Nanobody recognition of the toxin RelE

The target was the addiction module toxin RelE from the Microgenomates group, in a sequence that may represent one domain of the protein. The binder was a nanobody of 125 residues.

Target sequence: MYEIILSPLAVKRYKRIGTKEQPKADRKIESLSNNPFIGKALSGEYKGRFSLRAWPLRIIYTIDREAQTVTIITINYRGSVYKN

Starting nanobody: QVQLVESGGGSVQAGGSLRLSCAASGQTDSIGYMGWFRQAPGKEREGVAALSTFKDKTYYADSVKGRFTVSLDNAKNTVYLQMNSLKPEDTALYYCAATRSFLPKPLSAEQYKYWGQGTQVTVSA

Predicted structure:
Amino acid sequence: MYEIILSPLAVKRYKRIGTKEQPKADRKIESLSNNPFIGKALSGEYKGRFSLRAWPLRIIYTIDREAQTVTIITINYRGSVYKN
Amino acid sequence: QVQLVESGGGSVQAGGSLRLSCAASGQTDSIGYMGWFRQAPGKEREGVAALSTFKDKTYYADSVKGRFTVSLDNAKNTVYLQMNSLKPEDTALYYCAATRSFLPKPLSAEQYKYWGQGTQVTVSA
Repeated sequence: MYEIILSPLAVKRYKRIGTKEQPKADRKIESLSNNPFIGKALSGEYKGRFSLRAWPLRIIYTIDREAQTVTIITINYRGSVYKN
Repeated sequence: QVQLVESGGGSVQAGGSLRLSCAASGQTDSIGYMGWFRQAPGKEREGVAALSTFKDKTYYADSVKGRFTVSLDNAKNTVYLQMNSLKPEDTALYYCAATRSFLPKPLSAEQYKYWGQGTQVTVSA
């Protein structure tokens, strides 16, 4: 199984998630320990990162196969980027 | 590396109170969970209480709910276990533990990477 680590940014964003959505995020993040490749691989400037949907949230993460770790980079509401 | 040092163990009569302390040092800004575990002679190590440093949430074994309180002093990087209404069955070696991992089961010992050496708690009838 993979160890799941939250980056400092992911911790900050997790604290901003509503109490209703935090359990949803937890379940999706937990699923990555069994299979971190269930997310969509990103391309271009985000190559090497993965995106996992947890509507209304999106979880961005990286995988280190050698260390057997998943690092959660950030967690955002899907529409938040487009509002600015 | 994270180092954990427990203190505050001792002997007390049933119904009494003790406060355990666990001072963390090293790379403590990477800790996501801290917890207390105990092991009585001839028994498996069991989770007692834990807290998340990022969820502001605490977790307790059913056997200690309402009697034990886990808390964190961020300024001192120290976690506490306040144990009230102690019973002889609380007698055990108490361990502090910490991990960087995001835990699905905060009271599950196998998910904790850093461990203290333990402090003895003995509750006499």

The site combined a strand, from Glu3 to Leu6, with helical residues including Pro8, Val11, Tyr14, Lys15, Asp26, Ile29 and Glu30. The nanobody initially approached it through Phe54 and Lys55 in CDR2 and Ser101, Phe102 and Pro104 in CDR3. Numbering runs sequentially along each chain and follows no antibody scheme. All structures and binding effects described here were computed, and none is an experimental observation.

1. Lysine in place of Arg100, in CDR3, gave a predicted loss. The arginine had only grazed the target's Ile4 and Ile5, and the lysine brushed the same pair along with Leu6. The positive charge was retained, and such faint contacts did not explain the result. The starting design remained the running best.

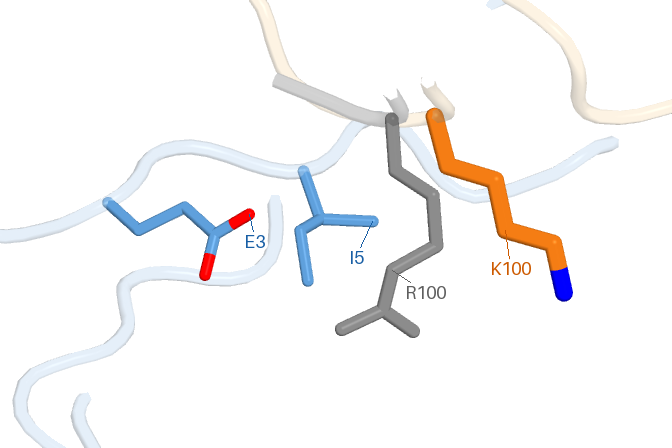
Lysine in place of Arg100 near target Glu3 and Ile5, with the old side chain gray, the new one orange and target residues blue. Throughout, dashed lines are the polar contacts of just the one model drawn; the text goes by what most predictions agree on, which may be fewer bonds.

2. Valine in place of Thr99, also in CDR3, produced a predicted loss. The threonine had made no lasting contact with the target, yet the variant could not be placed reliably. Valine has nearly the same shape but lacks the hydroxyl, which may have helped to organize the loop. Threonine was kept.

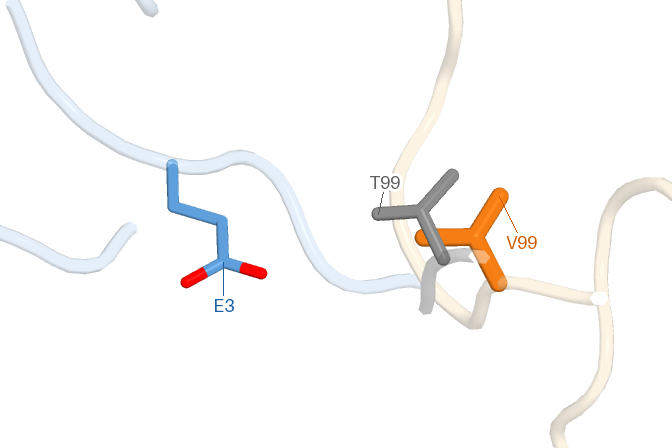
Valine in place of Thr99, with target Glu3.

3. Phenylalanine in place of Lys55, glutamate in place of Arg100 and alanine in place of Ser101 together brought a predicted loss. Lys55 had rested against the target's Tyr14 and formed a salt bridge with Asp26, while Ser101 had touched Glu3. The variant's binding arrangement was uncertain. Removing two positive charges and adding a negative one plausibly suited this acidic site poorly, but no single substitution could be blamed, and none was kept.

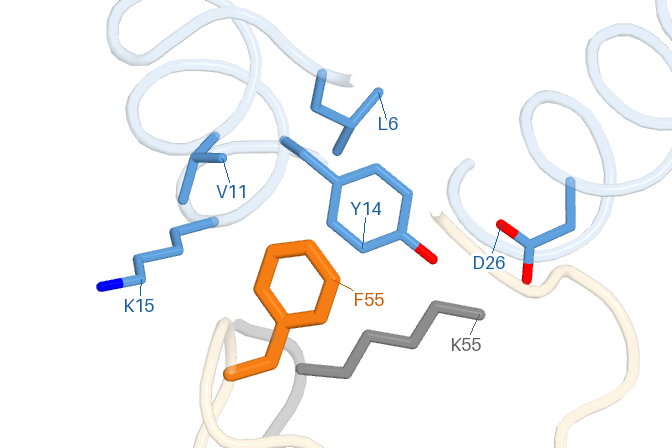
Phenylalanine in place of Lys55, with target Leu6, Val11, Tyr14, Lys15 and Asp26.

4. With glutamate in place of Phe54, in CDR2, there was a large predicted loss. The phenyl ring had covered a hydrophobic patch formed by the target's Leu6, Val11 and Tyr14, and the variant had no dependable placement. A carboxylate is costly to withdraw from water, and this patch probably offered little in return. Phenylalanine stayed.

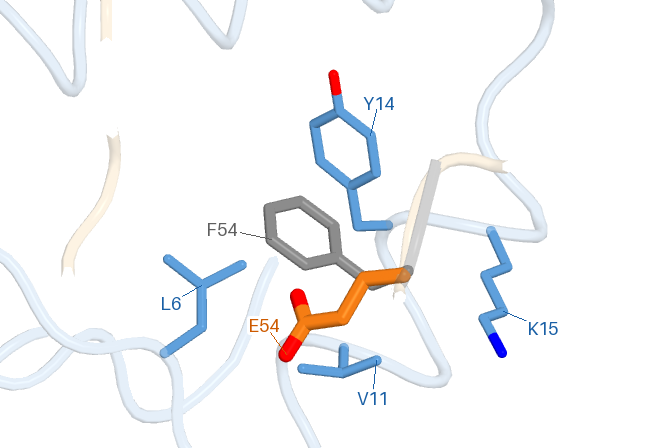
Glutamate in place of Phe54, laid onto the earlier design's pose, with target Leu6, Val11, Tyr14 and Lys15.

5. Tryptophan in place of Lys55, tryptophan in place of Phe102 and tyrosine in place of Pro104 left predicted binding about level. Trp55 lay against the target's Leu6 and Tyr14 but gave up the salt bridge to Asp26. Trp102 preserved a backbone hydrogen bond to Ile4 and contacts with Ile4, Leu6, Asp26 and Ile29, and also reached Glu30. Tyr104 touched Asp26 as well as Glu30, the proline's partner. Elsewhere, the nanobody's Arg100 paired with target Glu3, while its Phe54 lost contact with Tyr14. These exchanges may have offset one another, and the starting design stood.

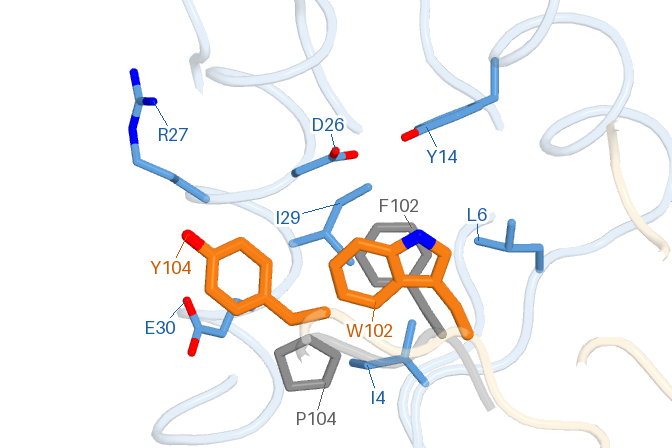
Tryptophan in place of Phe102 and tyrosine in place of Pro104, with target Ile4, Leu6, Tyr14, Asp26, Arg27, Ile29 and Glu30.

6. Lysine in place of Gln111, in CDR3, yielded a predicted gain. The glutamine had no regular partner, whereas the lysine came just within reach of the target's Glu3. Other changes appeared farther away: Asp29 and Ser30 of CDR1 settled against target Pro8, and the backbone of the nanobody's Arg100 formed a hydrogen bond with that of Leu6. Attraction to Glu3 may have encouraged a closer fit along the strand, although the direct contact was slight. This variant became the running best.

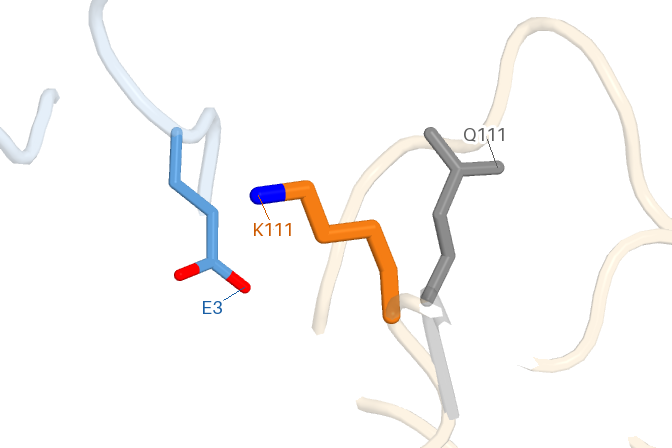
Lysine in place of Gln111 near target Glu3, with the old binder laid onto the new pose.

7. Glutamine in place of Arg100 made no appreciable difference to predicted binding. It maintained the backbone hydrogen bond to the target's Leu6 and added contact with Ile5. That bond uses main-chain atoms, which probably explained why the charge was dispensable in this design. The running best retained arginine.

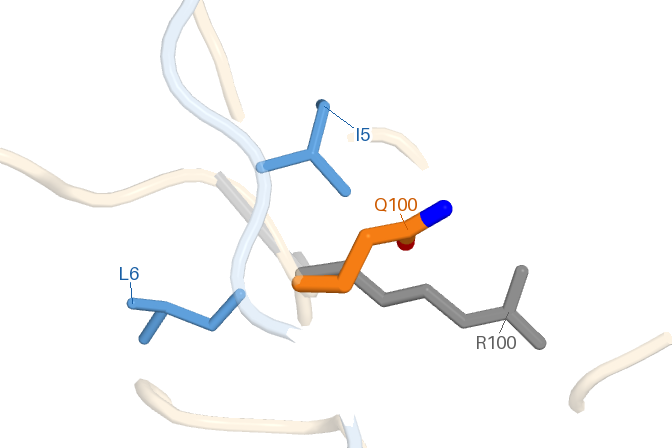
Glutamine in place of Arg100, with target Ile5 and Leu6.

8. Threonine in place of Arg100 was likewise neutral in the prediction. The backbone bond to target Leu6 survived with a much shorter, branched side chain, supporting the inference that the main chain now did most of the work here. The substitution was not adopted.

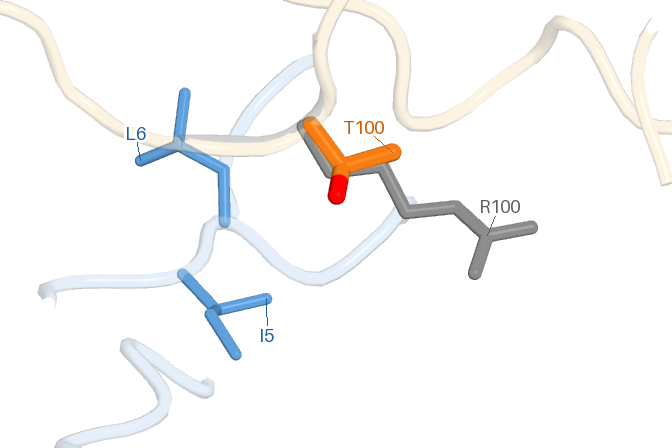
Threonine in place of Arg100, with target Ile5 and Leu6.

9. Leucine in place of Ser101 led to a predicted gain. The serine had touched the target's Glu3 and formed a hydrogen bond with it. Leucine surrendered that bond but lay across both Glu3 and Ile5, whose side chains project from the same face of the strand. Meanwhile, the nanobody's Lys111 took over from its Lys113 as the salt-bridge partner of Glu3. Covering the nonpolar Ile5 while a lysine satisfied the acid was probably worth more than the serine's hydrogen bond. Leu101 joined Lys111 in the running best.

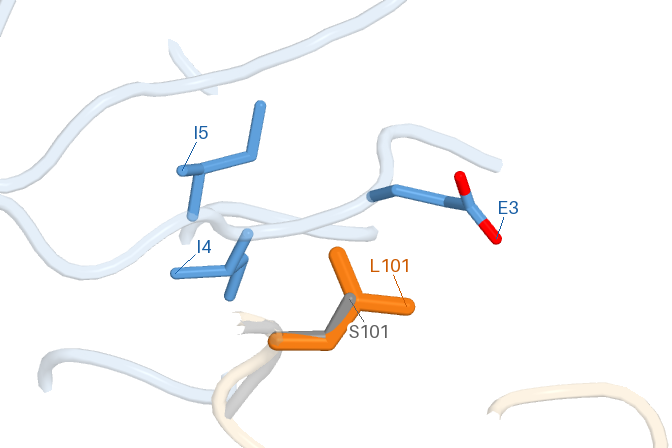
Leucine in place of Ser101, with target Glu3, Ile4 and Ile5.

10. Aspartate in place of Ser30, in CDR1, caused a large predicted loss. Both residues touched the target's Pro8, but in the variant the backbone hydrogen bond between nanobody Arg100 and target Leu6 disappeared. A carboxylate next to the nanobody's own Asp29, facing a nonpolar proline ring, may have been awkward enough to disturb the nearby strand pairing. It was discarded.

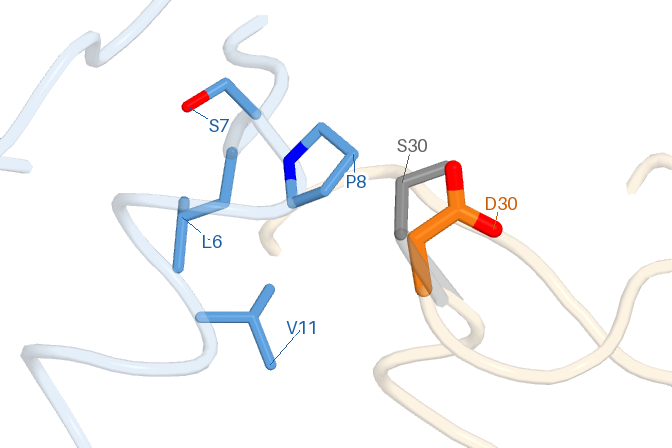
Aspartate in place of Ser30, with target Leu6, Ser7, Pro8 and Val11.

11. Glycine in place of Ser30, lysine in place of Pro104 and leucine in place of Ser108 combined for a predicted gain. Where the serine had rested on the target's Pro8, glycine lightly skirted Leu6, Pro8 and Val11. In CDR3, Lys104 made firmer contact with target Glu30 than the proline had, bringing a positive charge near the acid without a defined salt bridge. Neither residue at position 108 engaged the target consistently. Added freedom in CDR1 or charge complementarity might have helped, but the contributions could not be separated. All three entered the running best.

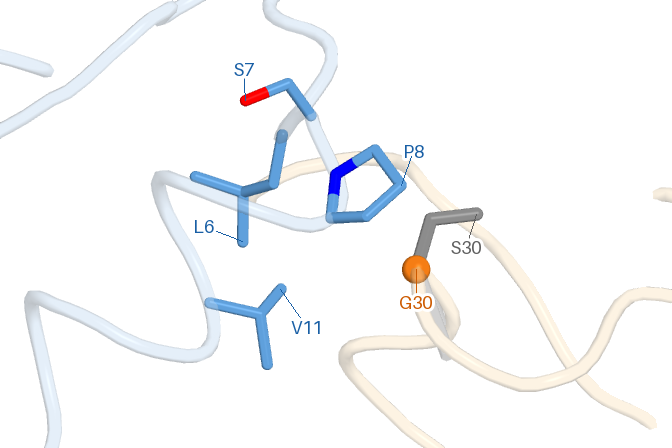
Glycine in place of Ser30, with target Leu6, Ser7, Pro8 and Val11.

12. Threonine in place of Phe54 resulted in a large predicted loss. The ring had by then spanned the target's Leu6, Val11, Tyr14 and Lys15, whereas threonine reached only Val11 and Tyr14. Taken with the glutamate result, this suggested that the patch called for a large nonpolar side chain, since even an uncharged small one served poorly. Phe54 was retained.

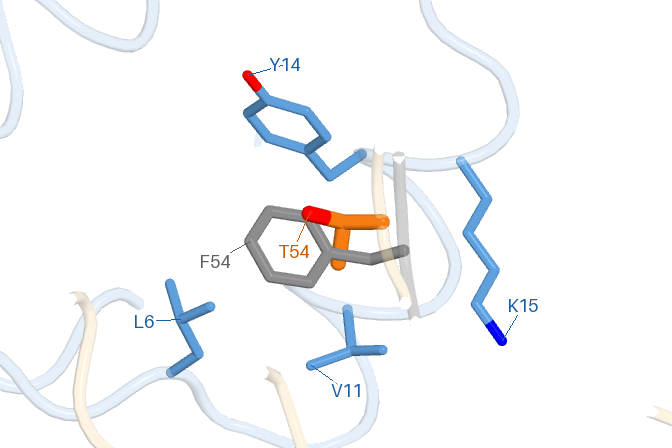
Threonine in place of Phe54, with target Leu6, Val11, Tyr14 and Lys15.

13. Glutamate in place of Asp29, histidine in place of Phe102 and arginine in place of Lys111 incurred a large predicted loss. The nanobody's Glu29 still touched target Pro8, and Arg111 still paired with Glu3. His102 kept the backbone bond to Ile4 and most of the phenylalanine's neighbors, and now met Asp26 through a hydrogen bond. A smaller, more polar ring among the target's Ile4, Leu6 and Ile29 was a plausible cause, but with so many contacts preserved and three substitutions made, the attribution remained uncertain. None was carried forward.

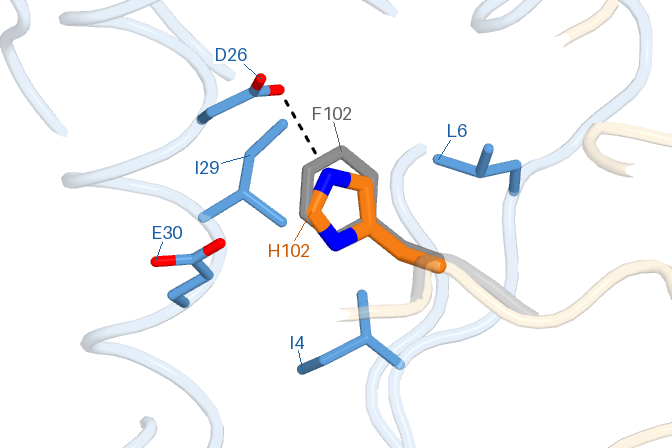
Histidine in place of Phe102, with target Ile4, Leu6, Asp26, Ile29 and Glu30.

14. Asparagine in place of Lys105, in CDR3, left the prediction essentially unchanged. Neither side chain made sustained contact with the target, so this particular positive charge appeared to contribute little. The running best kept its lysine.

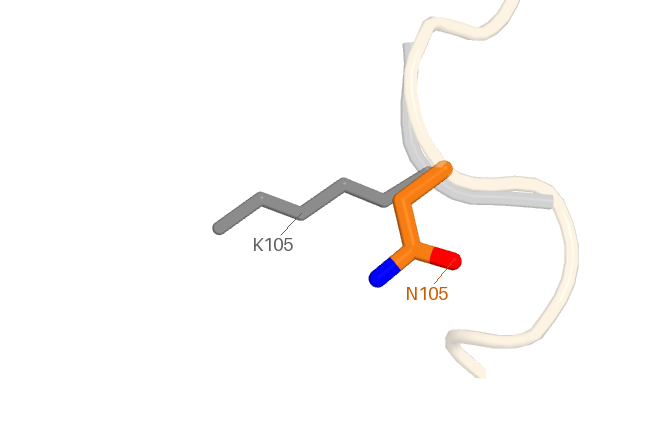
Asparagine in place of Lys105, with no target residue close enough to be drawn.

15. Leucine in place of Met34, lysine in place of Arg100 and asparagine in place of Lys105 had little net effect on predicted binding. Position 34, in CDR1, and position 105 stayed clear of the target. Lys100 preserved the backbone bond to target Leu6, although the nanobody's Lys104 lost contact with Glu30. Lysine at position 100 had been unfavorable in trial 1, before that bond formed, so its effect may have depended on the surrounding design. The set was not adopted.

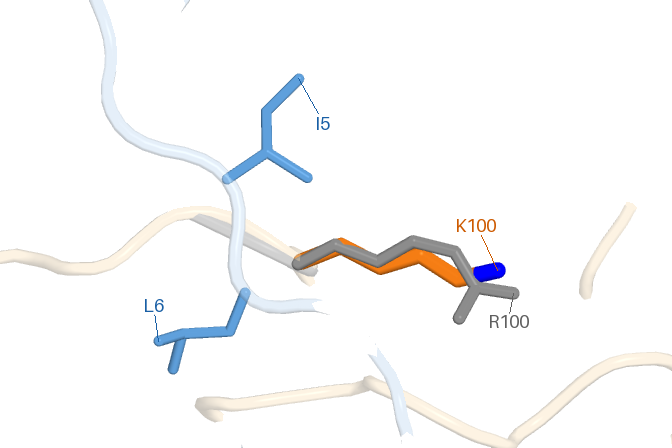
Lysine in place of Arg100, with target Ile5 and Leu6.

16. With lysine in place of Gly30, methionine in place of Phe54 and tyrosine in place of Phe102, predicted binding held about steady. Lys30 leaned on the target's Pro8, which argued against size alone as the trouble with aspartate there. Met54 covered Leu6, Val11 and Tyr14, though not Lys15, consistent with a need for nonpolar bulk that did not have to be aromatic. Tyr102 kept all the phenylalanine's contacts and added hydrogen bonds to Asp26 and Glu30. Individual effects could have cancelled, and the running best was unchanged.

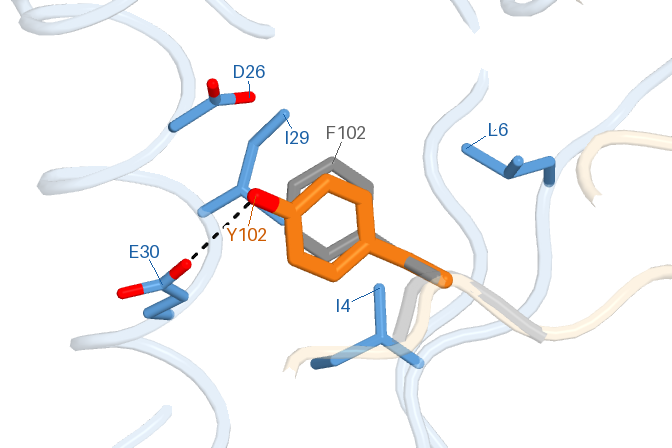
Tyrosine in place of Phe102, with target Ile4, Leu6, Asp26, Ile29 and Glu30.

17. Serine in place of each of Asp29, Gly30 and Leu101 gave a predicted loss. Ser29 still touched the target's Pro8, and Ser30 met Ser7 and Pro8. Ser101 recovered its hydrogen bond to Glu3 but left Ile5, and the salt bridge to Glu3 passed from the nanobody's Lys111 back to Lys113. This reversal of trial 9 probably accounted for part of the loss, though the CDR1 substitutions may also have contributed. All three were set aside.

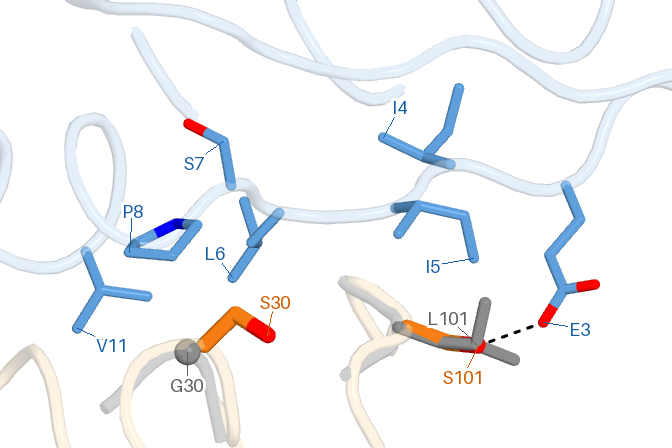
Serine in place of Gly30 and of Leu101, with target Glu3, Ile4, Ile5, Leu6, Ser7, Pro8 and Val11.

18. Aspartate in place of Leu101 brought a predicted loss. It removed the nonpolar contact with the target's Ile5 and put a negative charge close to Glu3. The nanobody's Lys113 gained a salt bridge with Glu3, but this apparently could not make up for the repulsion and the uncovered surface. Leucine stayed.

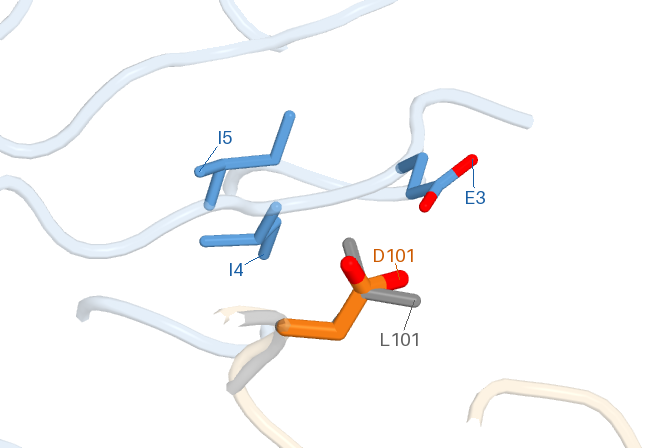
Aspartate in place of Leu101, with target Glu3, Ile4 and Ile5.

The best design overall was the one from trial 11, which showed a large predicted gain over the start and a confidently modelled interface. It carried glycine in place of Ser30, leucine in place of Ser101, lysine in place of Pro104, leucine in place of Ser108 and lysine in place of Gln111.

Final nanobody: QVQLVESGGGSVQAGGSLRLSCAASGQTDGIGYMGWFRQAPGKEREGVAALSTFKDKTYYADSVKGRFTVSLDNAKNTVYLQMNSLKPEDTALYYCAATRLFLKKPLLAEKYKYWGQGTQVTVSA

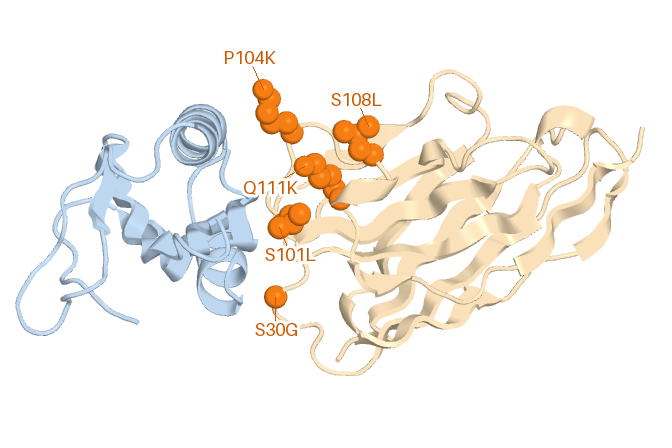
The whole final complex, with the target pale blue, the binder pale orange and the side chains that differ from the start as orange spheres.

For this target, the predictions favored nonpolar cover combined with backbone pairing along the strand. Nanobody position 54 needed a large hydrophobic side chain over the target's Leu6, Val11 and Tyr14, with phenylalanine retained and methionine tolerated in combination. Position 102 suited a sizeable aromatic ring among Ile4, Leu6 and Ile29, and position 101 suited leucine across Glu3 and Ile5. The backbones of positions 100 and 102 bonded to target Leu6 and Ile4, and once both bonds were present, position 100 accepted several side chains.

Around this core, the favored design set lysines beside the target's acids: Lys111 at Glu3, Lys55 at Asp26 and Lys104 at Glu30, although only Lys111 was tested alone. In CDR1, Asp29 and Gly30 lay by target Pro8. The predictions argued against acidic residues at nanobody positions 30, 54 and 101, a small polar residue at 54 and valine at 99, and, less certainly, against histidine at 102.